The target is a GIY-YIG domain-containing protein from Faecalibacterium.

Target sequence: MDGESFAPAYVYMVRCGGGRLYTGWTNDPAARLHAHKTGQGARATRAFGALSLAYLEPCADKPAALRREAALKKLSKSQKEVLCAEWARQMQPRLSMATCADAADILHIYNWYVRNRIATFQITPSTLEEYQTWVEDTLARAPLLLARDGTGRLLGYACAHRYHPREAFDWDVESTIYCAPDACSAGVGAKLYGALLELLRMQGYWNVYALIADPNPASERFHQKFGFTCVGRQPHTAYKFGRWAGLSTWWLPLRKGSAAPAPVRLRLEPAEVDQVLAKYDRHESAL

Starting minibinder sequence: MSEEDRKTARILIRGLGEIEGISRDEAYRRHGVVLVQVQLKAAEYGMTFREQVDFSIRSFRERHQ

Modelled complex:
Amino acid sequence: MDGESFAPAYVYMVRCGGGRLYTGWTNDPAARLHAHKTGQGARATRAFGALSLAYLEPCADKPAALRREAALKKLSKSQKEVLCAEWARQMQPRLSMATCADAADILHIYNWYVRNRIATFQITPSTLEEYQTWVEDTLARAPLLLARDGTGRLLGYACAHRYHPREAFDWDVESTIYCAPDACSAGVGAKLYGALLELLRMQGYWNVYALIADPNPASERFHQKFGFTCVGRQPHTAYKFGRWAGLSTWWLPLRKGSAAPAPVRLRLEPAEVDQVLAKYDRHESAL
Amino acid sequence: MSEEDRKTARILIRGLGEIEGISRDEAYRRHGVVLVQVQLKAAEYGMTFREQVDFSIRSFRERHQ
């Protein structure tokens, strides 16, 4: 056991078109799921399309995985759906509104980006005391949304802040989203940002600005998918990690027209918030 | 799986097992799904698998302090 090679083996199910489930085993789930997603997997997943991972179970070794695969293939569709539903309950991200008790988890993600990436131009890591205050200040004006899995692991967060202190800008916010480095995916980000943007619109905000360090093509593509457009670039403006970086400003209008804006609702009713979060919780991740 | 990826996977499983005080086999059974999720997400965002594993271990340790 000690010093021996790691020999992972898994059984899994993939959701396909028409609600079908494909059952398989693999010693390399990442490669196998990629093959299914690109049509290079099984005949069934090519015929119906691989939509999402529906079940994943570690096995002791290949013989155990083969035995478990055979057992799973003998189950009825209804029995397979029970397994998939329980797995989804444990593994699917769930959205919630932050409280100050979440400050340490949020800060752990943020300070990782402070130390390791230009996604923030902050250089000195923040303290927990600073972030406890920051959570309170954020929630006073806008949502601070968390995505956690069934084990309580924080997968990411999204929030908004005042774009500019002068009152004429009261309908503008700067949005922020960070995914935990071990949990970055378009699925988690899409849930967080979709919910955030919908809540901001319900509050009566008119414009969202994302300030994106340049270069950051992943963040630019992500924001483009939500309808943001670039409205300016500042080259050679921030210095971090021994090099210069730029800054791009991306804009999303939440409303159309030119009517005078109503005052922003700083607090939404809990039922309104719960309805939006539940809507985005029901989104399934693609493969 | 490349030999580098196998080495990185062992680091995650042993790191989490040490924090919990459990055997490598039990750590694999408990955390093997998280391992796959980390590897899949690395491919999506251009982060190295090792960087994500290091973050996962640190995050887990902080939750268990």

All structures and binding effects described here were predicted by computation rather than measured.

## Mutant 1: Y45I

Y45I replaced an aromatic residue on binder helix 2 with a branched aliphatic one. The starting design, which was the first template, could not be placed reliably on the target, so Y45 had no assignable contacts. Predicted affinity was essentially unchanged. The mutant's placement was also uncertain, and the template was kept.

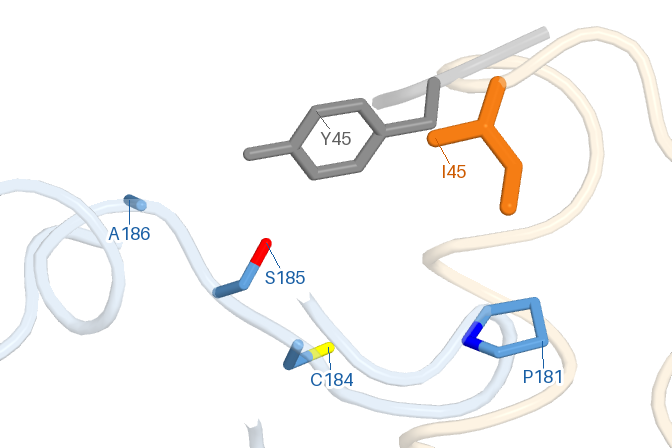
Y45I near target P181, C184, S185 and A186, with the old side chain gray, the new one orange and target residues blue. Throughout, dashed lines are the polar contacts of just the one model drawn; some don't hold up in repeat predictions, and the text doesn't count them.

## Mutant 2: G32V

G32V added a side chain to a helix 2 glycine whose partners were likewise undefined. Predicted affinity decreased, and the edit was dropped. Valine may need more room than this position offers, but there was no dependable geometry to confirm that.

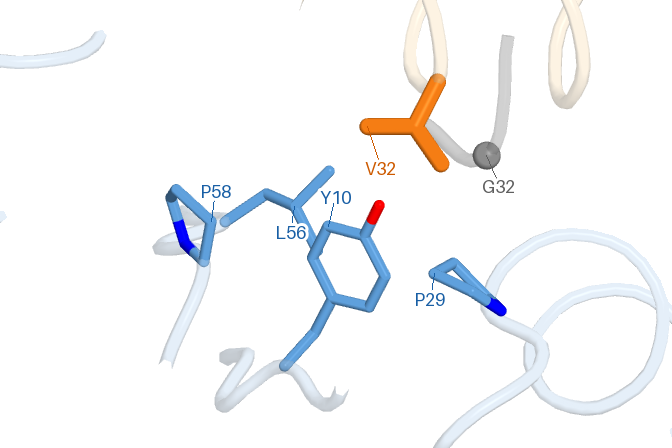
G32V with target Y10, P29, L56 and P58.

## Mutant 3: K41Y

K41Y exchanged a helix 2 lysine, also without assignable contacts, for tyrosine. The edit was expected to enhance affinity, and this mutant became the template. The binder now had a defined position, with Y41 against target D182, A183 and S185. A rigid ring probably gave this stretch a better packing surface than a flexible lysine did.

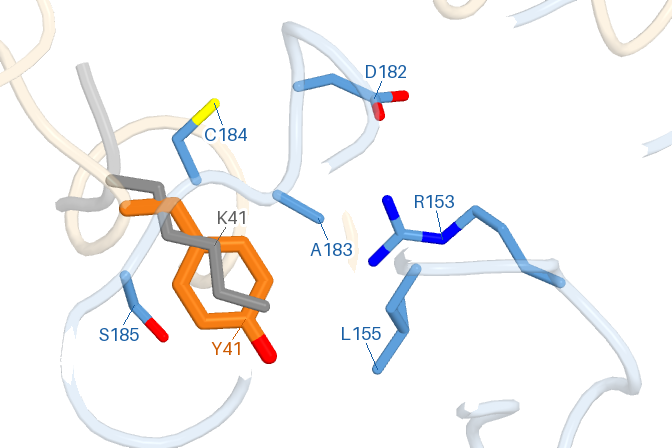
K41Y with target R153, L155, D182, A183, C184 and S185.

## Mutant 4: S59N

On binder helix 3, S59N enlarged a serine whose backbone hydrogen-bonded to target H108. Predicted affinity decreased, and the binder no longer settled in a clear orientation. Asparagine may have been too bulky or too poor a helix former, and serine stayed.

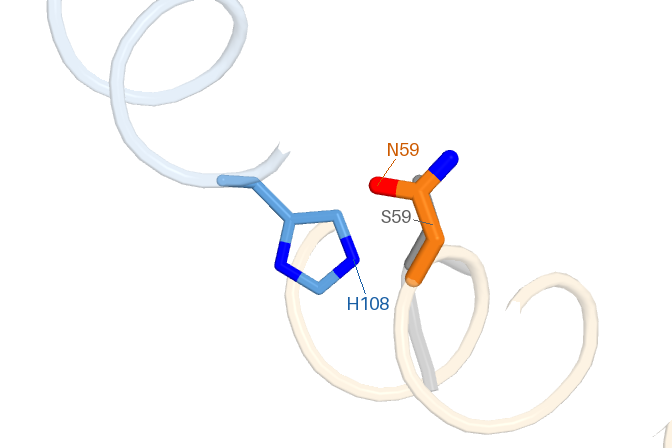
S59N beside target H108.

## Mutant 5: F55E

F55E put a carboxylate in place of a helix 3 ring that lay against target H108, I109, W112, A180, P181 and D182. Predicted affinity decreased sharply, and the mutant could not be positioned reliably. The edit likely removed important nonpolar packing while forcing a charge into a largely hydrophobic site next to an aspartate.

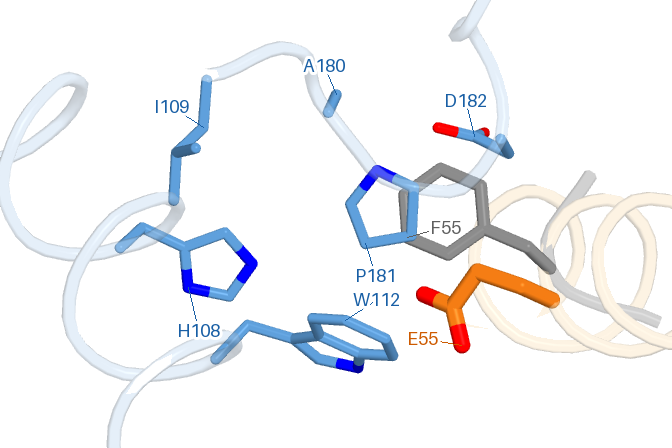
F55E with target H108, I109, W112, A180, P181 and D182.

## Mutant 6: S59Q

S59Q placed a longer amide at the serine whose backbone bonded to target H108. This was expected to reduce affinity, and it left the binding mode unresolved. Glutamine suits helices well, so size seemed a better explanation than helix stability for both results at this position.

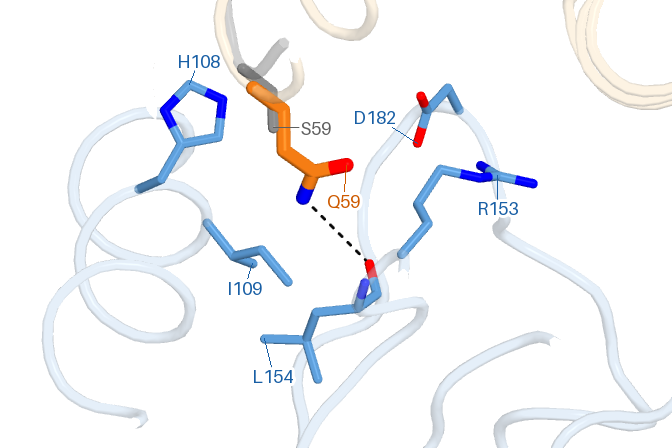
S59Q with target H108, I109, R153, L154 and D182.

## Mutant 7: R29L

R29L replaced a helix 2 arginine that only grazed target P58. Predicted affinity increased, and the edit joined the template. L29 rested against target C59, suggesting that this loop suited a compact hydrophobic side chain better than a long charged one.

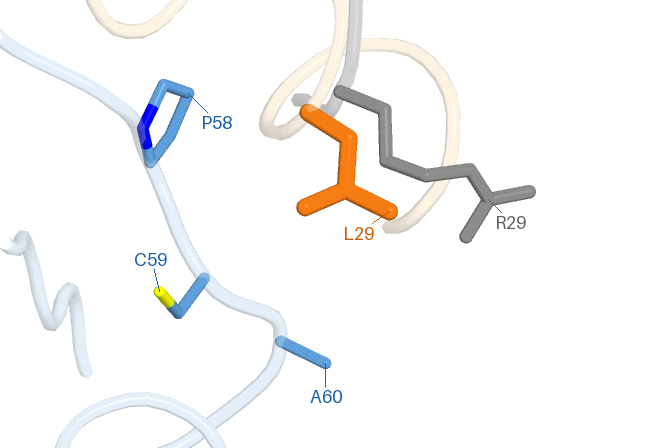
R29L with target P58, C59 and A60.

## Mutant 8: V34A

V34A trimmed a helix 2 valine that had no consistent partner on the target. Predicted affinity stayed about level, so valine was retained. Alanine found no partner either, and a hydrogen bond from binder Q37 to target R153 disappeared at little apparent cost.

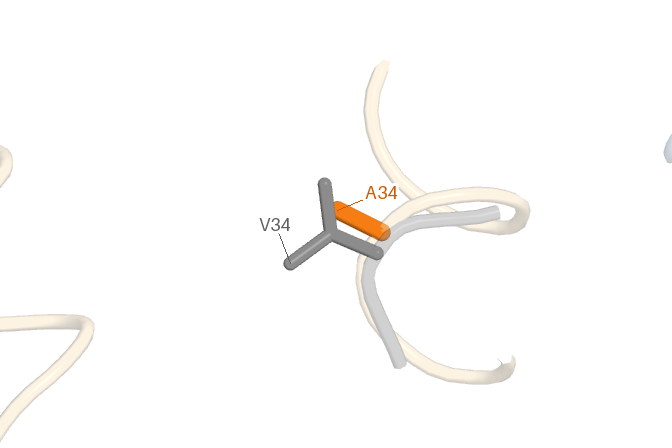
V34A, with no target residue near enough to be drawn.

## Mutant 9: I13A and F55A

I13A shortened a helix 1 residue touching target F6, while F55A removed the ring lying against target H108, I109, W112 and the A180 to D182 loop. Together they were expected to reduce affinity greatly, and no trustworthy placement remained. Lost hydrophobic packing was the likely cause. That agreed with F55E, although the cost could not be divided between the two edits.

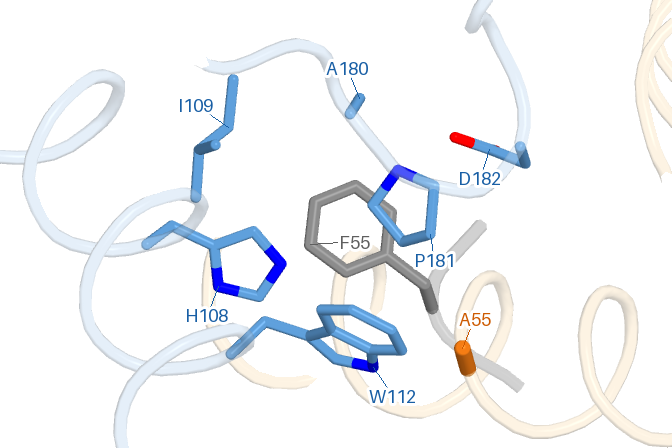
F55A with target H108, I109, W112, A180, P181 and D182.

## Mutant 10: Q52Y

Q52Y altered a helix 3 glutamine that hydrogen-bonded to the backbone of target P181 and leaned on target D182. A large decrease in predicted affinity followed, and the binder's orientation became uncertain. Tyrosine probably could not reproduce the amide's hydrogen bond and may have crowded the loop.

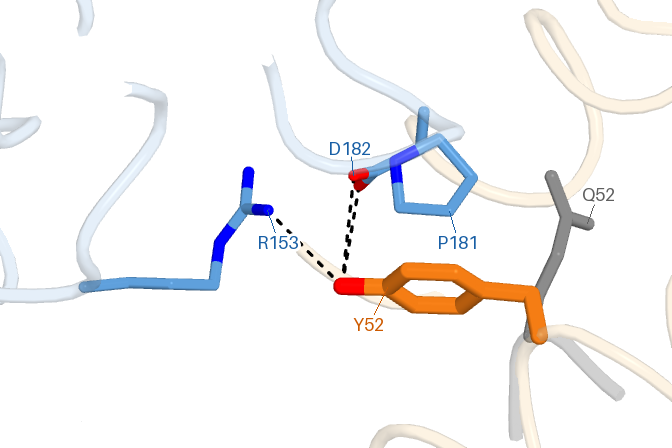
Q52Y with target R153, P181 and D182.

## Mutant 11: A9S

A9S added a hydroxyl to a helix 1 alanine in glancing contact with target F6. Predicted affinity hardly moved, and the template stood. Serine made no persistent contact, so the original one presumably contributed little.

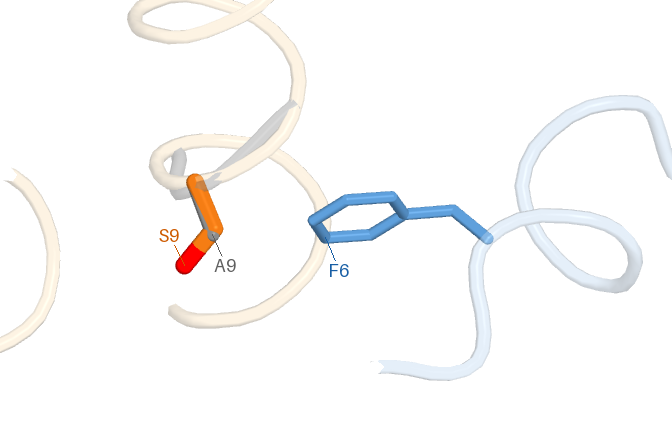
A9S beside target F6.

## Mutant 12: L29E and Y45D

L29E and Y45D introduced two acids into helix 2. Binder L29 had touched target C59, while binder Y45 had lain on target C184 and S185 and hydrogen-bonded to the backbone of A186. Predicted affinity decreased substantially.

E29 merely brushed target P58, and D45 kept only target C184. Binder G46 lost its backbone hydrogen bond to target R117, and binder M47 came away from target Y113 and C184. Trading packing surface for charge probably loosened the interface, but neither edit could be blamed alone.

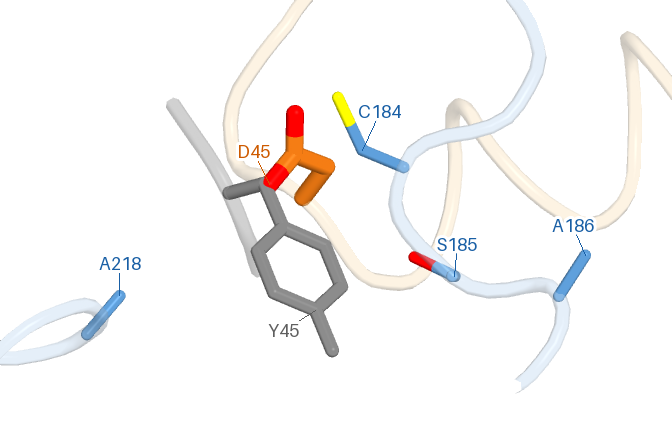
Y45D with target C184, S185, A186 and A218.

## Mutant 13: R10D

R10D reversed the charge of a helix 1 residue resting on target F6. It was expected to enhance affinity and was carried forward. D10 still touched F6, while binder R24 gained contact with that ring and binder V38 with target D182. A small repositioning may have helped, since the aspartate's own contact did not explain the gain.

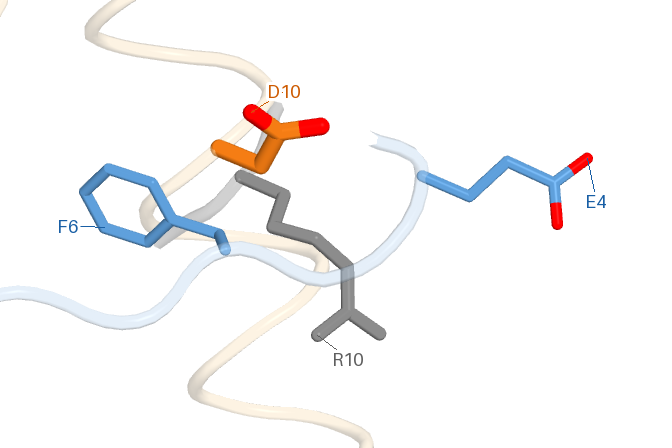
R10D with target E4 and F6.

## Mutant 14: E62L

E62L replaced a helix 3 glutamate that lay against target H108 and hydrogen-bonded to it. Predicted affinity increased, making this mutant the template.

L62 only skimmed target A101, A104 and L128, but the binder shifted. Its V33 now met target T151, and its Q37 exchanged a hydrogen bond to target R153 for bonds to D149 and T151. Binder V38 and Y41 lost target D182 and A183, respectively. The benefit probably owed more to this new seating than to leucine's light contacts.

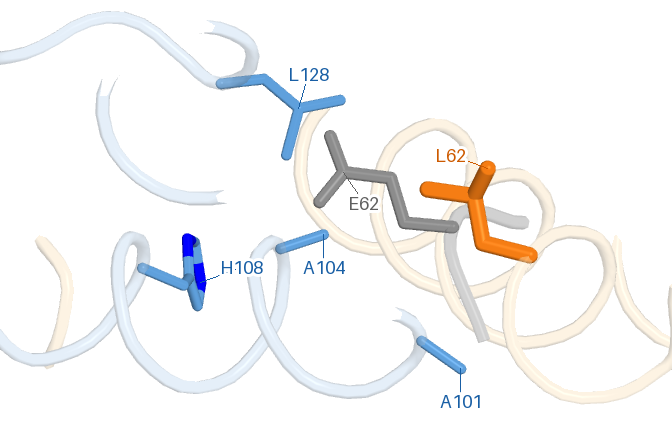
E62L with target A101, A104, H108 and L128.

## Mutant 15: V34A and E44A

V34A and E44A shortened two helix 2 residues. V34 by now touched target T151, while E44 contacted target D182 and hydrogen-bonded through its backbone to target W112. The pair was expected to enhance affinity, and both edits were kept.

The alanines preserved those contacts, while binder L29 gained target P58 and binder Y45 gained target I109. Removing an acid beside target D182 may have eased repulsion, and alanine also favors helices. V34A alone had been neutral, but that was before the binder shifted, so the credit remained unassigned.

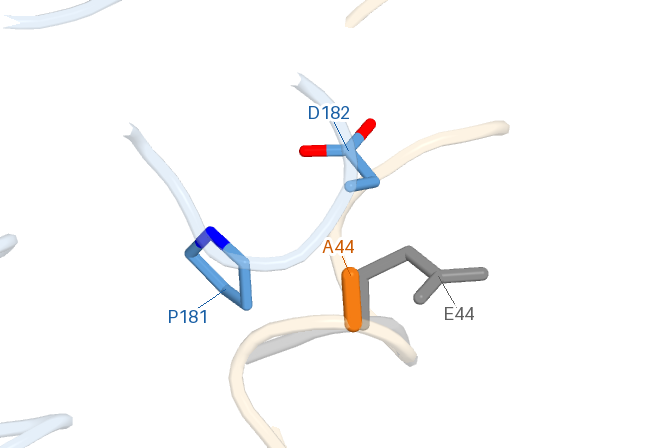
E44A with target P181 and D182.

## Mutant 16: M47S

M47S shortened a methionine in the loop after binder helix 2, where it touched target H108. Predicted affinity was about the same, and methionine stayed. Serine did not maintain the contact, which therefore seemed dispensable.

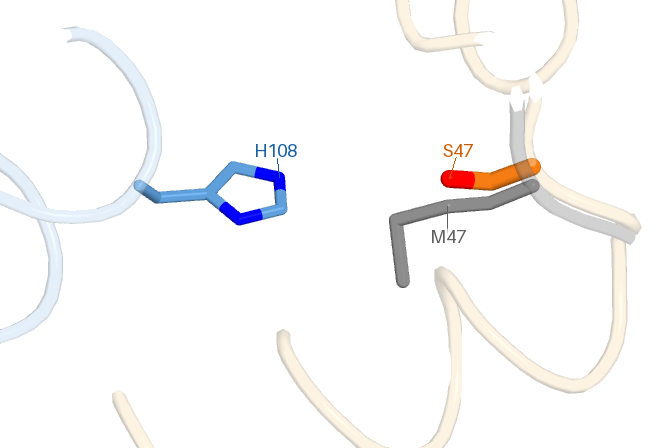
M47S beside target H108.

## Mutant 17: Q39K

Q39K put a positive charge at a helix 2 position resting against target A30. There was no appreciable change in predicted affinity, and the edit was not kept. Lysine retained A30 and added a salt bridge to target D28, whose benefit may have been offset by the cost of desolvating and ordering the side chain.

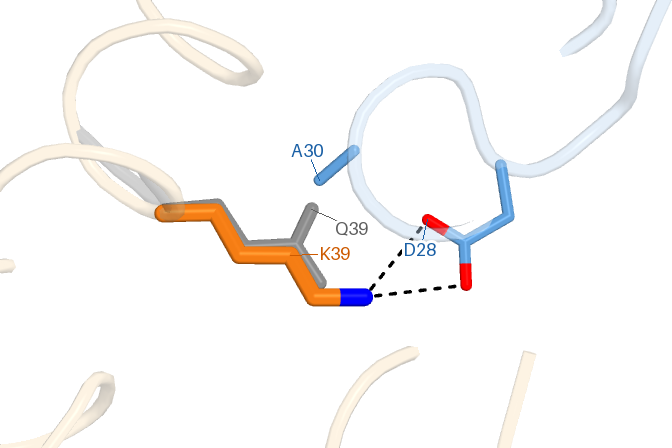
Q39K with target D28 and A30.

## What the target wants from a binder

The best design was mutant 15, carrying R10D, R29L, V34A, K41Y, E44A and E62L. Its predicted affinity was far above that of the start, and its interface was modelled with confidence.

Final sequence: MSEEDRKTADILIRGLGEIEGISRDEAYLRHGVALVQVQLYAAAYGMTFREQVDFSIRSFRLRHQ

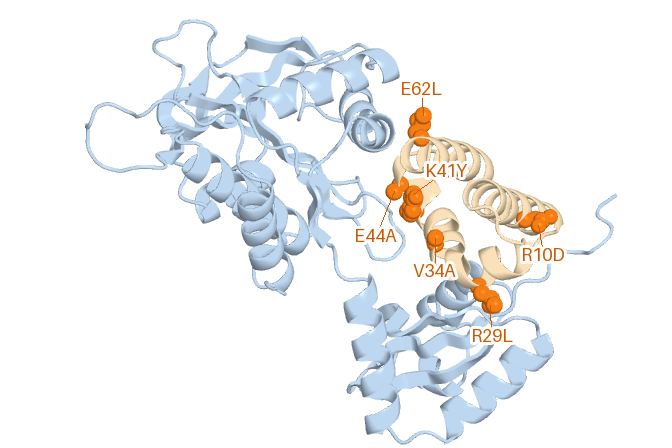
The final complex, with the target pale blue, the binder pale orange and side chains that differ from the start as orange spheres.

In this model, binder helix 1 gathered around target F6, using R6, A9, D10 and I13. On helix 2, binder Y28, L29, V33 and V36 covered the patch around target Y10, L56 and P58, while binder Y41 lay on target R153 and binder Y45 on target H108, I109, W112 and P181. On helix 3, binder F55 met target A104 and H108, and binder Q52, S59 and R63 made polar links to target H108, D105 and D102, respectively.

The predictions favored a binder with aromatic residues at 41 and 55, leucine at 29 and 62, aspartate at 10, glutamine at 52, small residues at 32 and 59, and alanines at 34 and 44 taken together. Several of these preferences were tested only before the binder shifted. The predictions most strongly disfavored an acid at 55, acids at 29 and 45 together, paired truncation of 13 and 55, and tyrosine at 52. Overall, they favored well-fitted nonpolar packing, whereas an added salt bridge at 39 brought no evident gain.